The binder covers a mixed surface on a glucuronosyltransferase from Parahaliea: a hydrophobic stretch along the C-terminal helix, the loop leading into it, and neighbouring helices edged by polar and charged loops. All structures here are computed, and every outcome is a prediction drawn from them, with nothing measured.

Target sequence: MIFLTVGTQLPFDRLVATVDAYCAAHPGEEVFGQIGDGRYQPENFAAVPFLSATQCRSQFRRAELVIAHVGIGSIFTALEFAKPIVMMARLAQHSEHRDNHQEQTLRYFSRLQHCYPINDADQLADALVQARQHPEQRETVSRFAPETTLNALRKVLA

Starting minibinder: MSLADLIMQELKDRYLDGEYFKPKNPEVKREVEELLRKAYEVLSILKTEIDKLYAFDILSSIFKEILENQ

Computed backbone of the complex, before any changes:
């Protein structure tokens, strides 16, 4: 099962349509999507507009692979559950975001082993093949923050 | 561009200029802006990328609490 998320901030019809076309071509693929309040309605996978934080984390845990927008929250949650993430940046030229800062985030996190960037729809199938390779080599992180993080927060926020 | 800069852009997009989480009045907006300044200070103290990502997660929860209780 693949989990698709576009985050909770903005719709992402281009990514939803990309995944829908992939599922039409690959009827054995099972996708569940959290797709926001966009206008595109997928025909080839089950989707909901929004999930609670607990429901969203449950989908990351159950999925073998995540397809997502470029959001630091989604990237970190995928890392926490040791899941590969295939990610597409929102672009201002498509009126998906006010600027192109997601491209900067994409470039930064493309260096990580669990992150698989795509720029357009025709790259999805190959990215999914690459993301499924070597699952035994994936690293995980603790779900509890390090004491160094907590100490910095206490010092500044006190 | 550093990870700290990327985190700050995402926090601003979500909690200052966001569609779903918005300050309703100038007092709450000022509180969010002060927390953003403190968030940058926290990120500047932290030495590893992993620490910064955990800080992002905790800070996001604090922003949400402020905006949900306004």
């Amino acid at each position: 099962m693949i989990f698709l998320t576009v985050g909770t901030q903005l719709p992402f019809d281009r990514l939803v349509a990309t995944v829908d076309a992939y599922c039409a071509a690959h009827p054995g693929e099972e996708v569940f999507g959290q797709i926001g309040d966009g206008r595109y309605q997928p025909e080839n996978f089950a989707a909901v507009p929004f999930l609670s934080a607990t429901q969203c984390r449950s989908q990351f845990r159950r999925a073998e692979l995540v397809i997502a927008h470029v959001g630091i929250g989604s990237i970190f949650t995928a890392l926490e559950f040791a899941k590969p993430i295939v990610m597409m940046a929102r672009l201002a030229q498509h009126s998906e975001h006010r600027d192109n800062h997601q491209e900067q985030t994409l470039r930064y996190f493309s260096r990580l082993q669990h992150c698989y960037p795509i720029n357009d729809a025709d790259q999805l199938a190959d990215a999914l093949v690459q993301a499924r390779q070597h699952p035994e080599q994936r690293e995980t992180v603790s779900r509890f923050a390090p004491e160094t993080t907590l100490n910095a927060l206490r010092k500044v926020l006190a | 561009m550093s990870l700290a800069d990327l985190i700050m852009q995402e926090l601003k997009d979500r909690y200052l200029d966001g569609e779903y989480f918005k300050p309703k009045n100038p007092e709450v907006k000022r509180e969010v802006e002060e927390l953003l300044r403190k968030a940058y200070e926290v990120l500047s103290i932290l030495k590893t990328e992993i620490d910064k990502l955990y800080a992002f997660d905790i800070l996001s929860s604090i922003f949400k609490e402020i905006l949900e209780n306004q």

The binder has three helices. The first lies against the target's Ile72, His101 and Tyr108, the second against Ala152 to Leu157, and the third against Phe76 and the stretch from Ser142 to Thr149. Each mutant is built from the incumbent, the best design so far, and compared with it.

Problem: What follows from L6W in helix 1 together with K38Y in helix 2?

Solution: The pair is predicted to be strongly deleterious. The binder's Leu6 rests against the target's Gln104, Thr105 and Tyr108, and its Lys38 against Val156 and Leu157. The mutant cannot be placed reliably, so its contacts are unknown. Either larger ring might crowd its site.

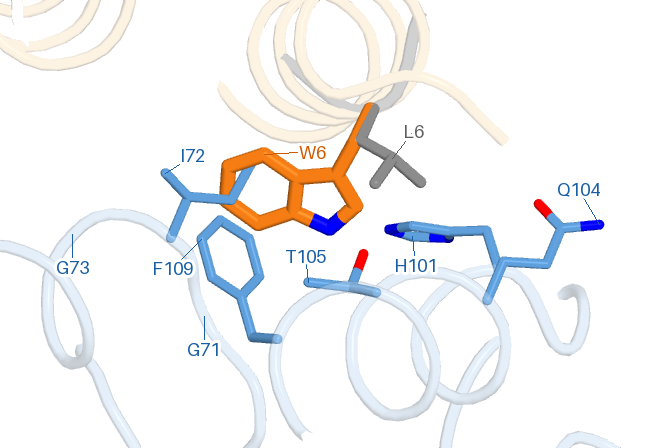
L6W, with the mutant laid onto the earlier design's pose, shows the old side chain in gray, the new in orange, and target residues including Ile72, Gln104 and Thr105 in blue. Dashes in these pictures mark polar contacts in a single prediction; the text counts only contacts that most of the models share.

Problem: How does the design respond to E41Q in helix 2 and E49R in helix 3?

Solution: The change is predicted to be neutral, and the incumbent stays. The binder's Gln41 touches the target's Val156 as glutamate does. Arg49 gives up a hydrogen bond to the target's Tyr108 but still lies against it, reaches Leu112 and forms a salt bridge with Glu139. The gains may simply offset the loss.

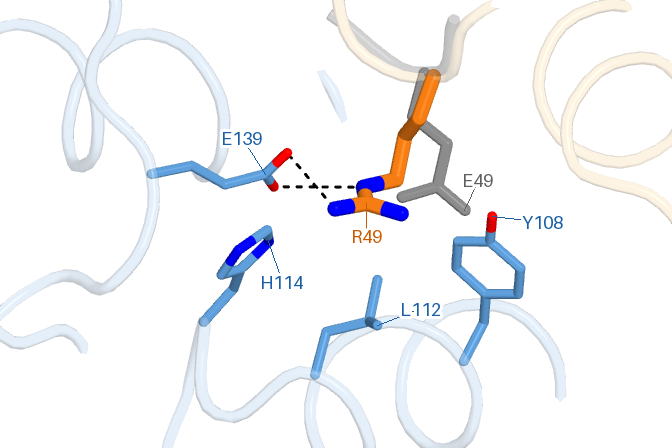
E49R is shown with the target's Tyr108, Leu112 and Glu139.

Problem: What does R14N, in helix 1, do by itself?

Solution: This mutant is predicted to bind more tightly and becomes the incumbent. The binder's Arg14 only leans on the target's Gln9, whereas Asn14 makes a backbone hydrogen bond to it. A shorter side chain may let the main chain settle closer, outweighing a lost contact between the binder's Val42 and the target's Ala152.

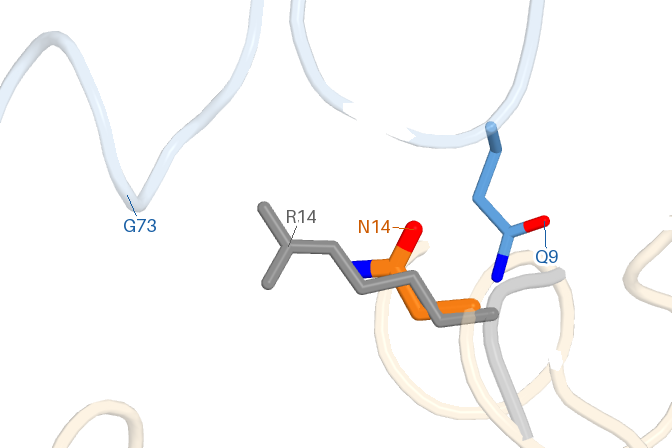
R14N is shown with the target's Gln9 and Gly73.

Problem: What about D17E, in the loop after helix 1, with I50D in helix 3?

Solution: The mutant comes out behind in the prediction. The binder's Glu17 keeps aspartate's salt bridge and backbone hydrogen bond with the target's Arg98. Ile50 sits against the target's Val141, which Asp50 only grazes. Losing a hydrophobic contact without gaining a polar partner could be the cost, though the substitutions are not separated.

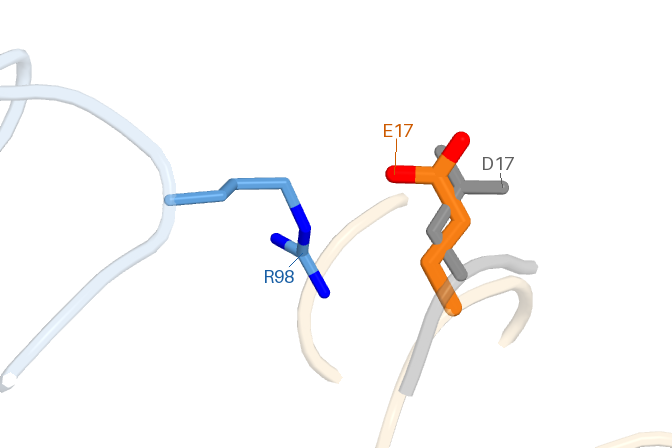
D17E is shown with the target's Arg98.

Problem: Suppose D17E is paired with Y54H in helix 3?

Solution: Predicted binding is essentially unchanged, so neither is kept. The binder's Glu17 retains the salt bridge to the target's Arg98 but loses the backbone bond. His54 preserves tyrosine's hydrogen bond to the target's Ser142 backbone and most of its packing, including Phe76 and Pro146, while leaving Val141. A smaller polar ring seems able to do much the same job.

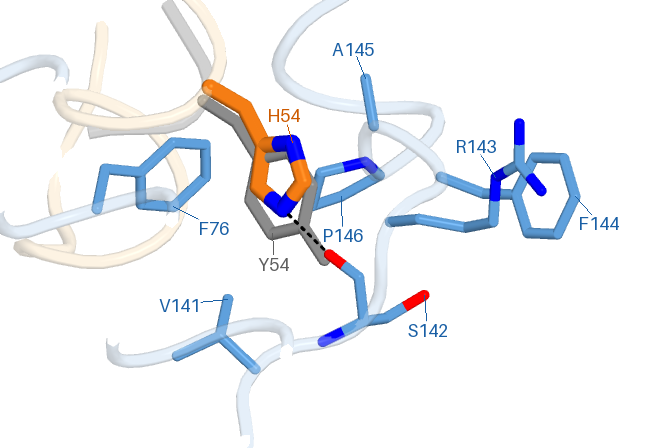
Y54H is shown with the target's Phe76 and Val141 to Pro146.

Problem: How do L6Y in helix 1 and E49A in helix 3 fare?

Solution: Together they are predicted to weaken binding. The binder's Tyr6 meets the same target residues as leucine, but Met1 loses touch with the target's Gln104. Ala49 cannot hydrogen bond to the target's Tyr108 and hardly reaches it. Either the bulkier ring or the shortened side chain could be responsible.

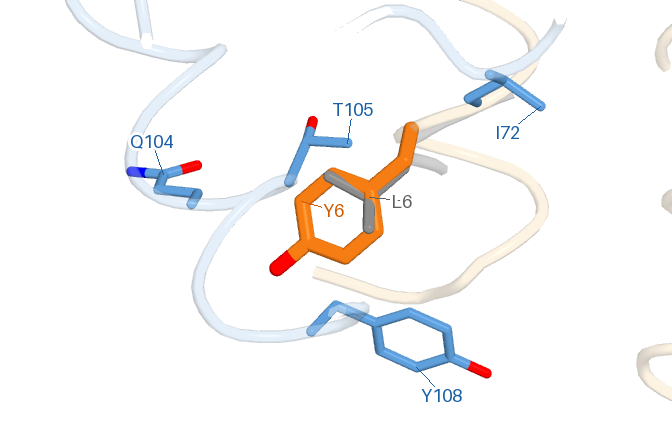
L6Y is shown with the target's Ile72, Gln104, Thr105 and Tyr108.

Problem: What happens with Y54M and I62F, both in helix 3?

Solution: The prediction puts this mutant behind. The binder's Met54 keeps only the target's Phe76 and Pro146 from tyrosine's broad footprint, and the hydrogen bond to Ser142 disappears. Phe62 reaches the target's Leu157 better than isoleucine does, but the binder's Asn14 and Asp51 lose hydrogen bonds to the target's Gln9 and Thr148, respectively. The extra hydrophobic contact apparently cannot cover these losses.

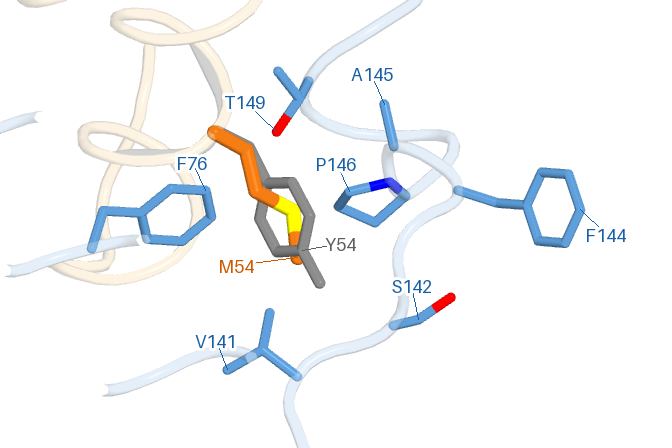
Y54M is shown with the target's Phe76, Ser142, Pro146 and Thr149.

Problem: What if I50D and Y54H, a turn apart in helix 3, are combined?

Solution: The combination is predicted to be beneficial, and both substitutions are carried forward. Isoleucine offers only packing against the target's Val141. Asp50 keeps that contact and hydrogen bonds to both the backbone and side chain of the target's Ser142. The binder's His54 does likewise, adding to tyrosine's backbone bond while staying against Phe76 and Pro146. Neither substitution helped alongside D17E, so they may cooperate around the serine, or D17E may have masked their value.

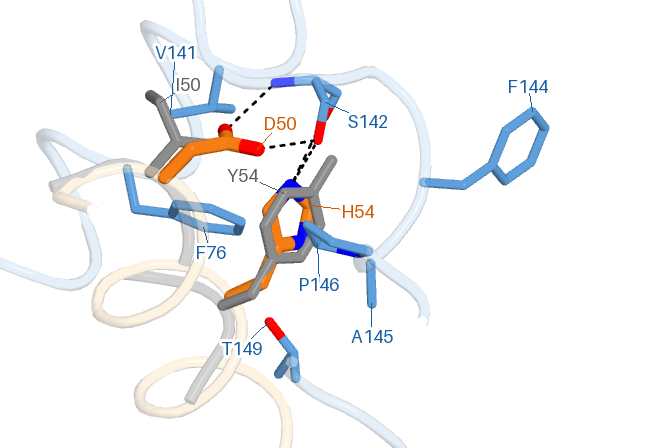
I50D and Y54H are shown with the target's Phe76, Val141, Ser142 and Pro146.

Problem: What comes of Q9R in helix 1 with E68K near the binder's C-terminus?

Solution: The mutant draws level in the prediction and is not adopted. The binder's Arg9 keeps glutamine's contact with the target's His101 and adds a salt bridge to Asp99. Meanwhile the binder's Asp13 loses its hydrogen bond to His101, and Tyr20 its backbone bond to the target's Gln9, perhaps cancelling the gain. Position 68 makes no lasting contact with either side chain.

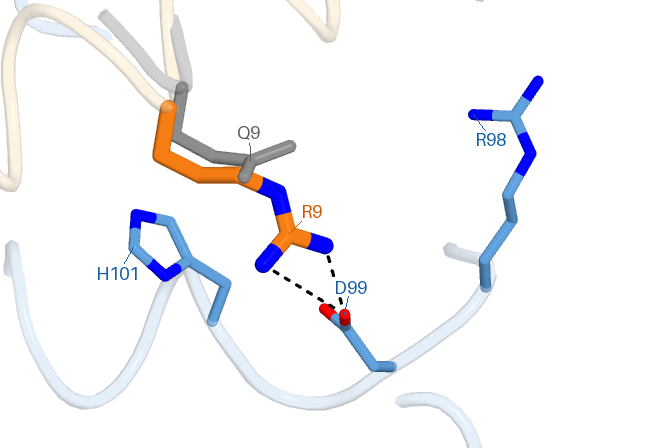
Q9R is shown with the target's Arg98, Asp99 and His101.

Problem: What is the effect of F21Q, in the loop after helix 1, with H54F in helix 3?

Solution: This mutant is predicted to bind much more weakly. The binder's Phe54 touches more of the target than histidine does but cannot hydrogen bond to Ser142, and Asp50 loses its bond to that serine's backbone. Gln21 swaps phenylalanine's backbone bond to the target's Gln9 for a side-chain one, while the binder's Asn14 and Tyr20 lose their backbone bonds there. Both polar networks suffer, so either substitution may be to blame.

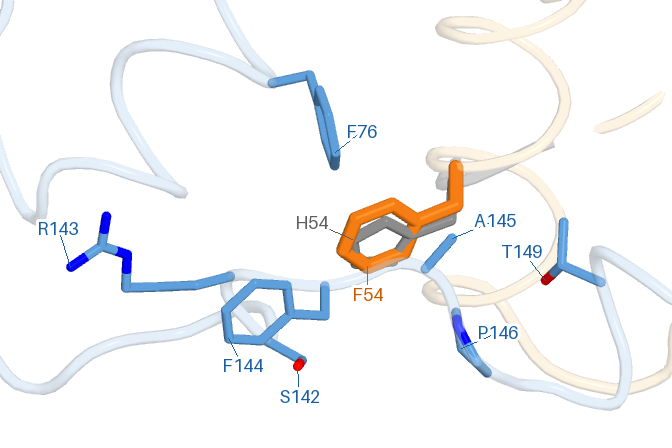
H54F is shown with the target's Phe76, Ser142 to Pro146, and Thr149.

Problem: What does Q9R in helix 1 do alone?

Solution: Its predicted effect is neutral, and the incumbent stands. The binder's Arg9 again adds a salt bridge with the target's Asp99 to the existing His101 contact, while small contacts lapse elsewhere. An exposed ion pair competes with water, which may explain the lack of reward.

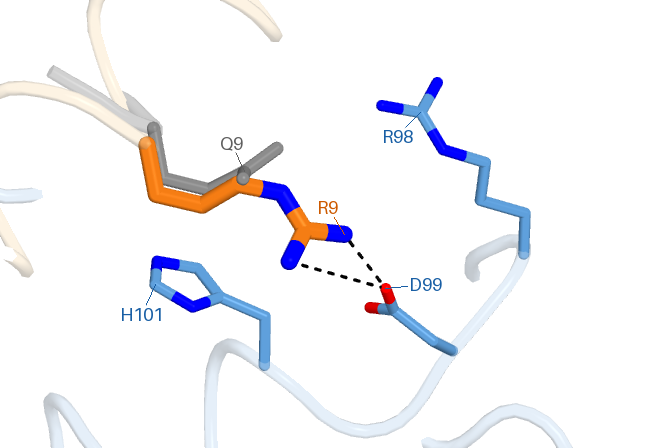
Q9R is shown beside the target's Arg98, Asp99 and His101.

Problem: How does F21Y, in the loop after helix 1, compare?

Solution: It makes no real difference to predicted binding and is set aside. The binder's Phe21 has a backbone hydrogen bond to the target's Gln9, whereas Tyr21 scarcely meets that residue, and Asn14 loses its bond too. The contacts do not explain why this costs so little.

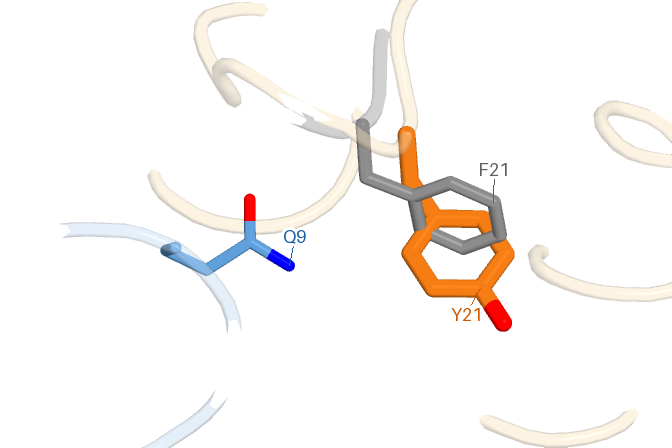
F21Y is shown with the target's Gln9.

Problem: What about Q9T in helix 1 with E49D in helix 3?

Solution: The prediction is a tie, leaving the incumbent in place. The binder's Thr9 still touches the target's His101. Asp49 packs less against the target's Tyr108 than glutamate does but preserves the hydrogen bond to it and a salt bridge with Arg111. The shorter side chains appear to reach far enough.

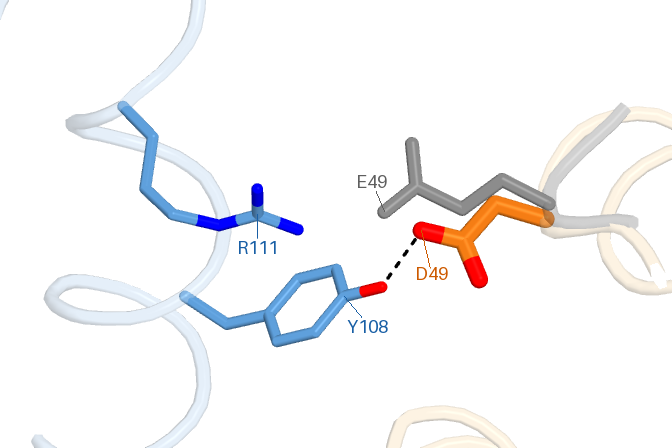
E49D is shown with the target's Tyr108 and Arg111.

Problem: What does D51L do near the start of helix 3?

Solution: The substitution is predicted to be deleterious. The binder's Asp51 hydrogen bonds to the target's Thr148 and Thr149 through its side chain. Leu51 keeps the backbone bond to Thr149 and lies against Pro146 and Thr148, but cannot make the side-chain bonds. These threonines, at the start of a target helix, probably favor a hydrogen-bond acceptor over added packing.

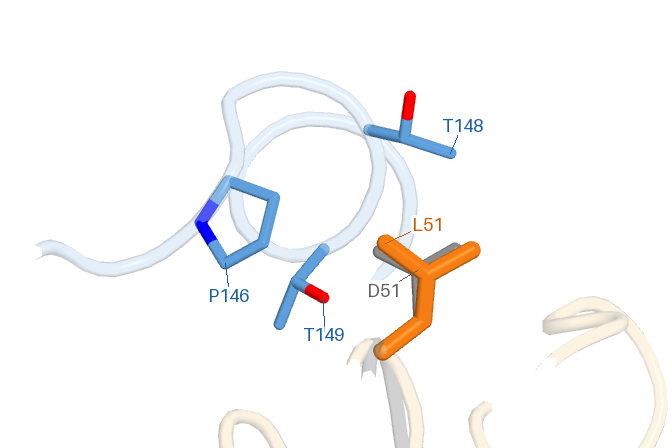
D51L is shown with the target's Pro146, Thr148 and Thr149.

Problem: How does E19Y fare in the loop after helix 1?

Solution: It is predicted to be neutral and goes no further. The binder's Glu19 only brushes the target's Leu10 and Pro11, while Tyr19 settles against both. However, the binder's Asn14 and Tyr20 lose backbone bonds to the target's Gln9, and Asp13 its bond to His101. The new packing may just balance those losses.

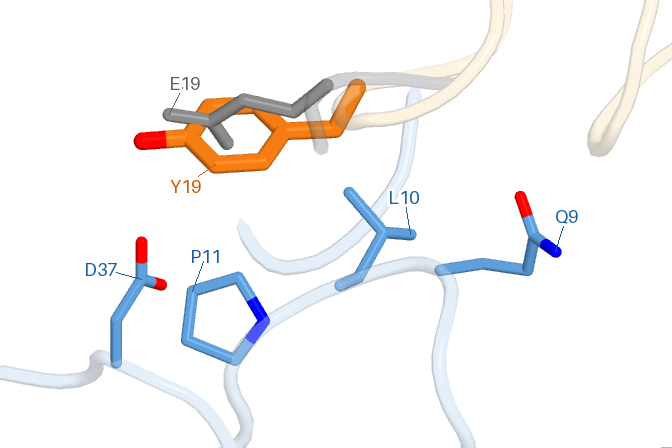
E19Y is shown with the target's Gln9, Leu10, Pro11 and Asp37.

Problem: What follows from E10W in helix 1 with D50Q in helix 3?

Solution: The mutant falls far behind in the prediction, with no dependable binding arrangement. In the incumbent, the binder's Glu10 nestles against the target's Gly71 and Ile72 and hydrogen bonds to the Ile72 backbone, while Asp50 engages Ser142. Tryptophan may not fit the first site, and glutamine may disturb the second.

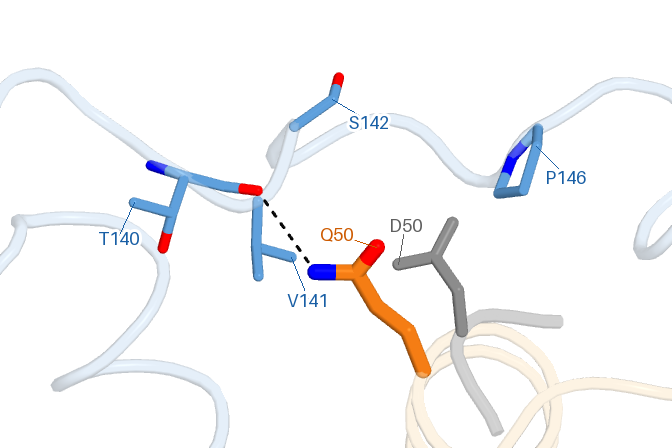
D50Q is shown with the target's Thr140, Val141, Ser142 and Pro146.

Problem: What happens when Q9R in helix 1 accompanies D51E in helix 3?

Solution: The pair is predicted to strengthen binding and becomes the incumbent. The binder's Arg9 adds its salt bridge to the target's Asp99, though it also nears the like-charged Arg98. Glu51 keeps aspartate's contact with the target's Pro146, its hydrogen bond to Thr148 and its backbone bond to Thr149, but drops the side-chain bond to Thr149. Since Q9R alone is neutral, D51E seems to matter, by itself or in combination. The contacts do not show why.

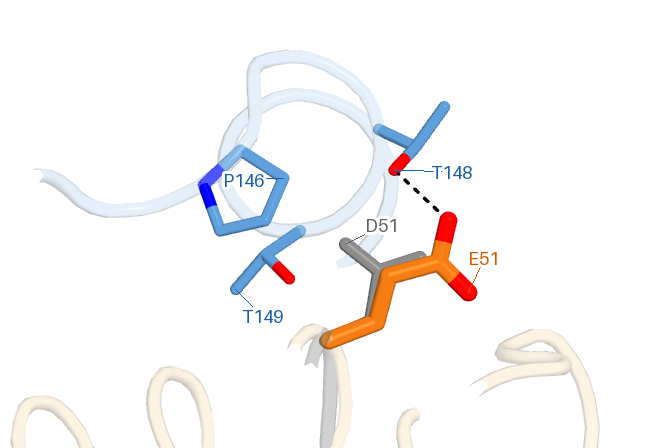
D51E is shown with the target's Pro146, Thr148 and Thr149.

Problem: What is the result of E10V in helix 1 with D17V in the following loop?

Solution: Predicted binding is far weaker, and the model finds no trustworthy placement. Valine can supply neither the hydrogen bond from the binder's Glu10 to the target's Ile72 backbone nor the salt bridge from Asp17 to the target's Arg98. Both mutants that replace Glu10 fare badly, which suggests it is an anchor, although each carries another substitution.

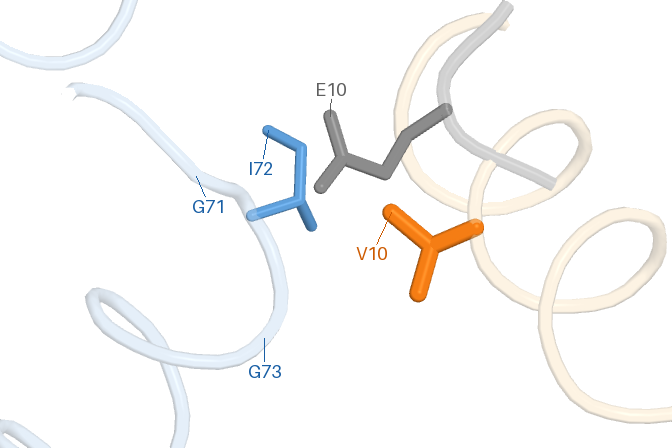
E10V is shown with the target's Gly71, Ile72 and Gly73.

The best design overall carries Q9R, R14N, I50D, D51E and Y54H. It is predicted to bind far more tightly than the start, with a confidently modelled interface.

Final sequence: MSLADLIMRELKDNYLDGEYFKPKNPEVKREVEELLRKAYEVLSILKTEDEKLHAFDILSSIFKEILENQ

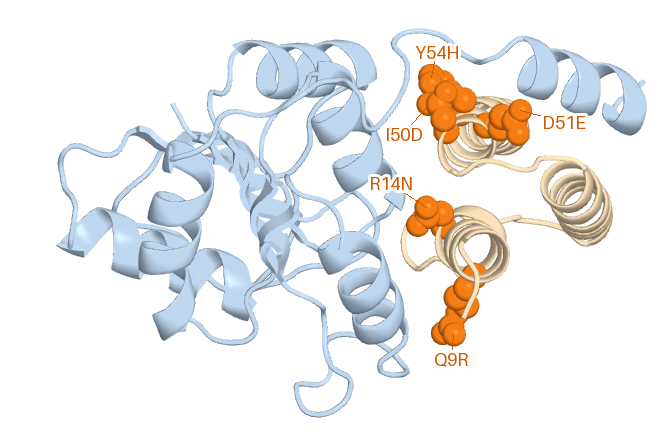
The final complex shows the target in pale blue and the binder in pale orange, with side chains that differ from the start as orange spheres.

For this target, the predictions favor a hydrophobic base surrounded by well-placed polar groups. The base, largely untested by substitution, includes the binder's Leu3 and Leu6 against the target's Tyr108, Leu53 against Phe76, Phe56 against Ile72, and Val42, Ile58 and Leu59 against Leu153.

In helix 3, the predictions favor Asp50 and His54 together around the target's Ser142, and an acid at binder position 51, with glutamate in the best design, facing Thr148. Binder position 49 appears to accept either charge if it still reaches the target's Tyr108. In and after helix 1, they favor asparagine over arginine at 14, and keeping Glu10 by the target's Ile72 backbone and an acid at 17 by Arg98. Binder position 9 is tolerant.

The main thing to avoid is trading a polar anchor for hydrophobic contact. That is predicted to weaken binding at position 51, and mutants doing so at 10, 17 or 54 also fall behind, as do those with larger rings at 6, though these all involve paired substitutions.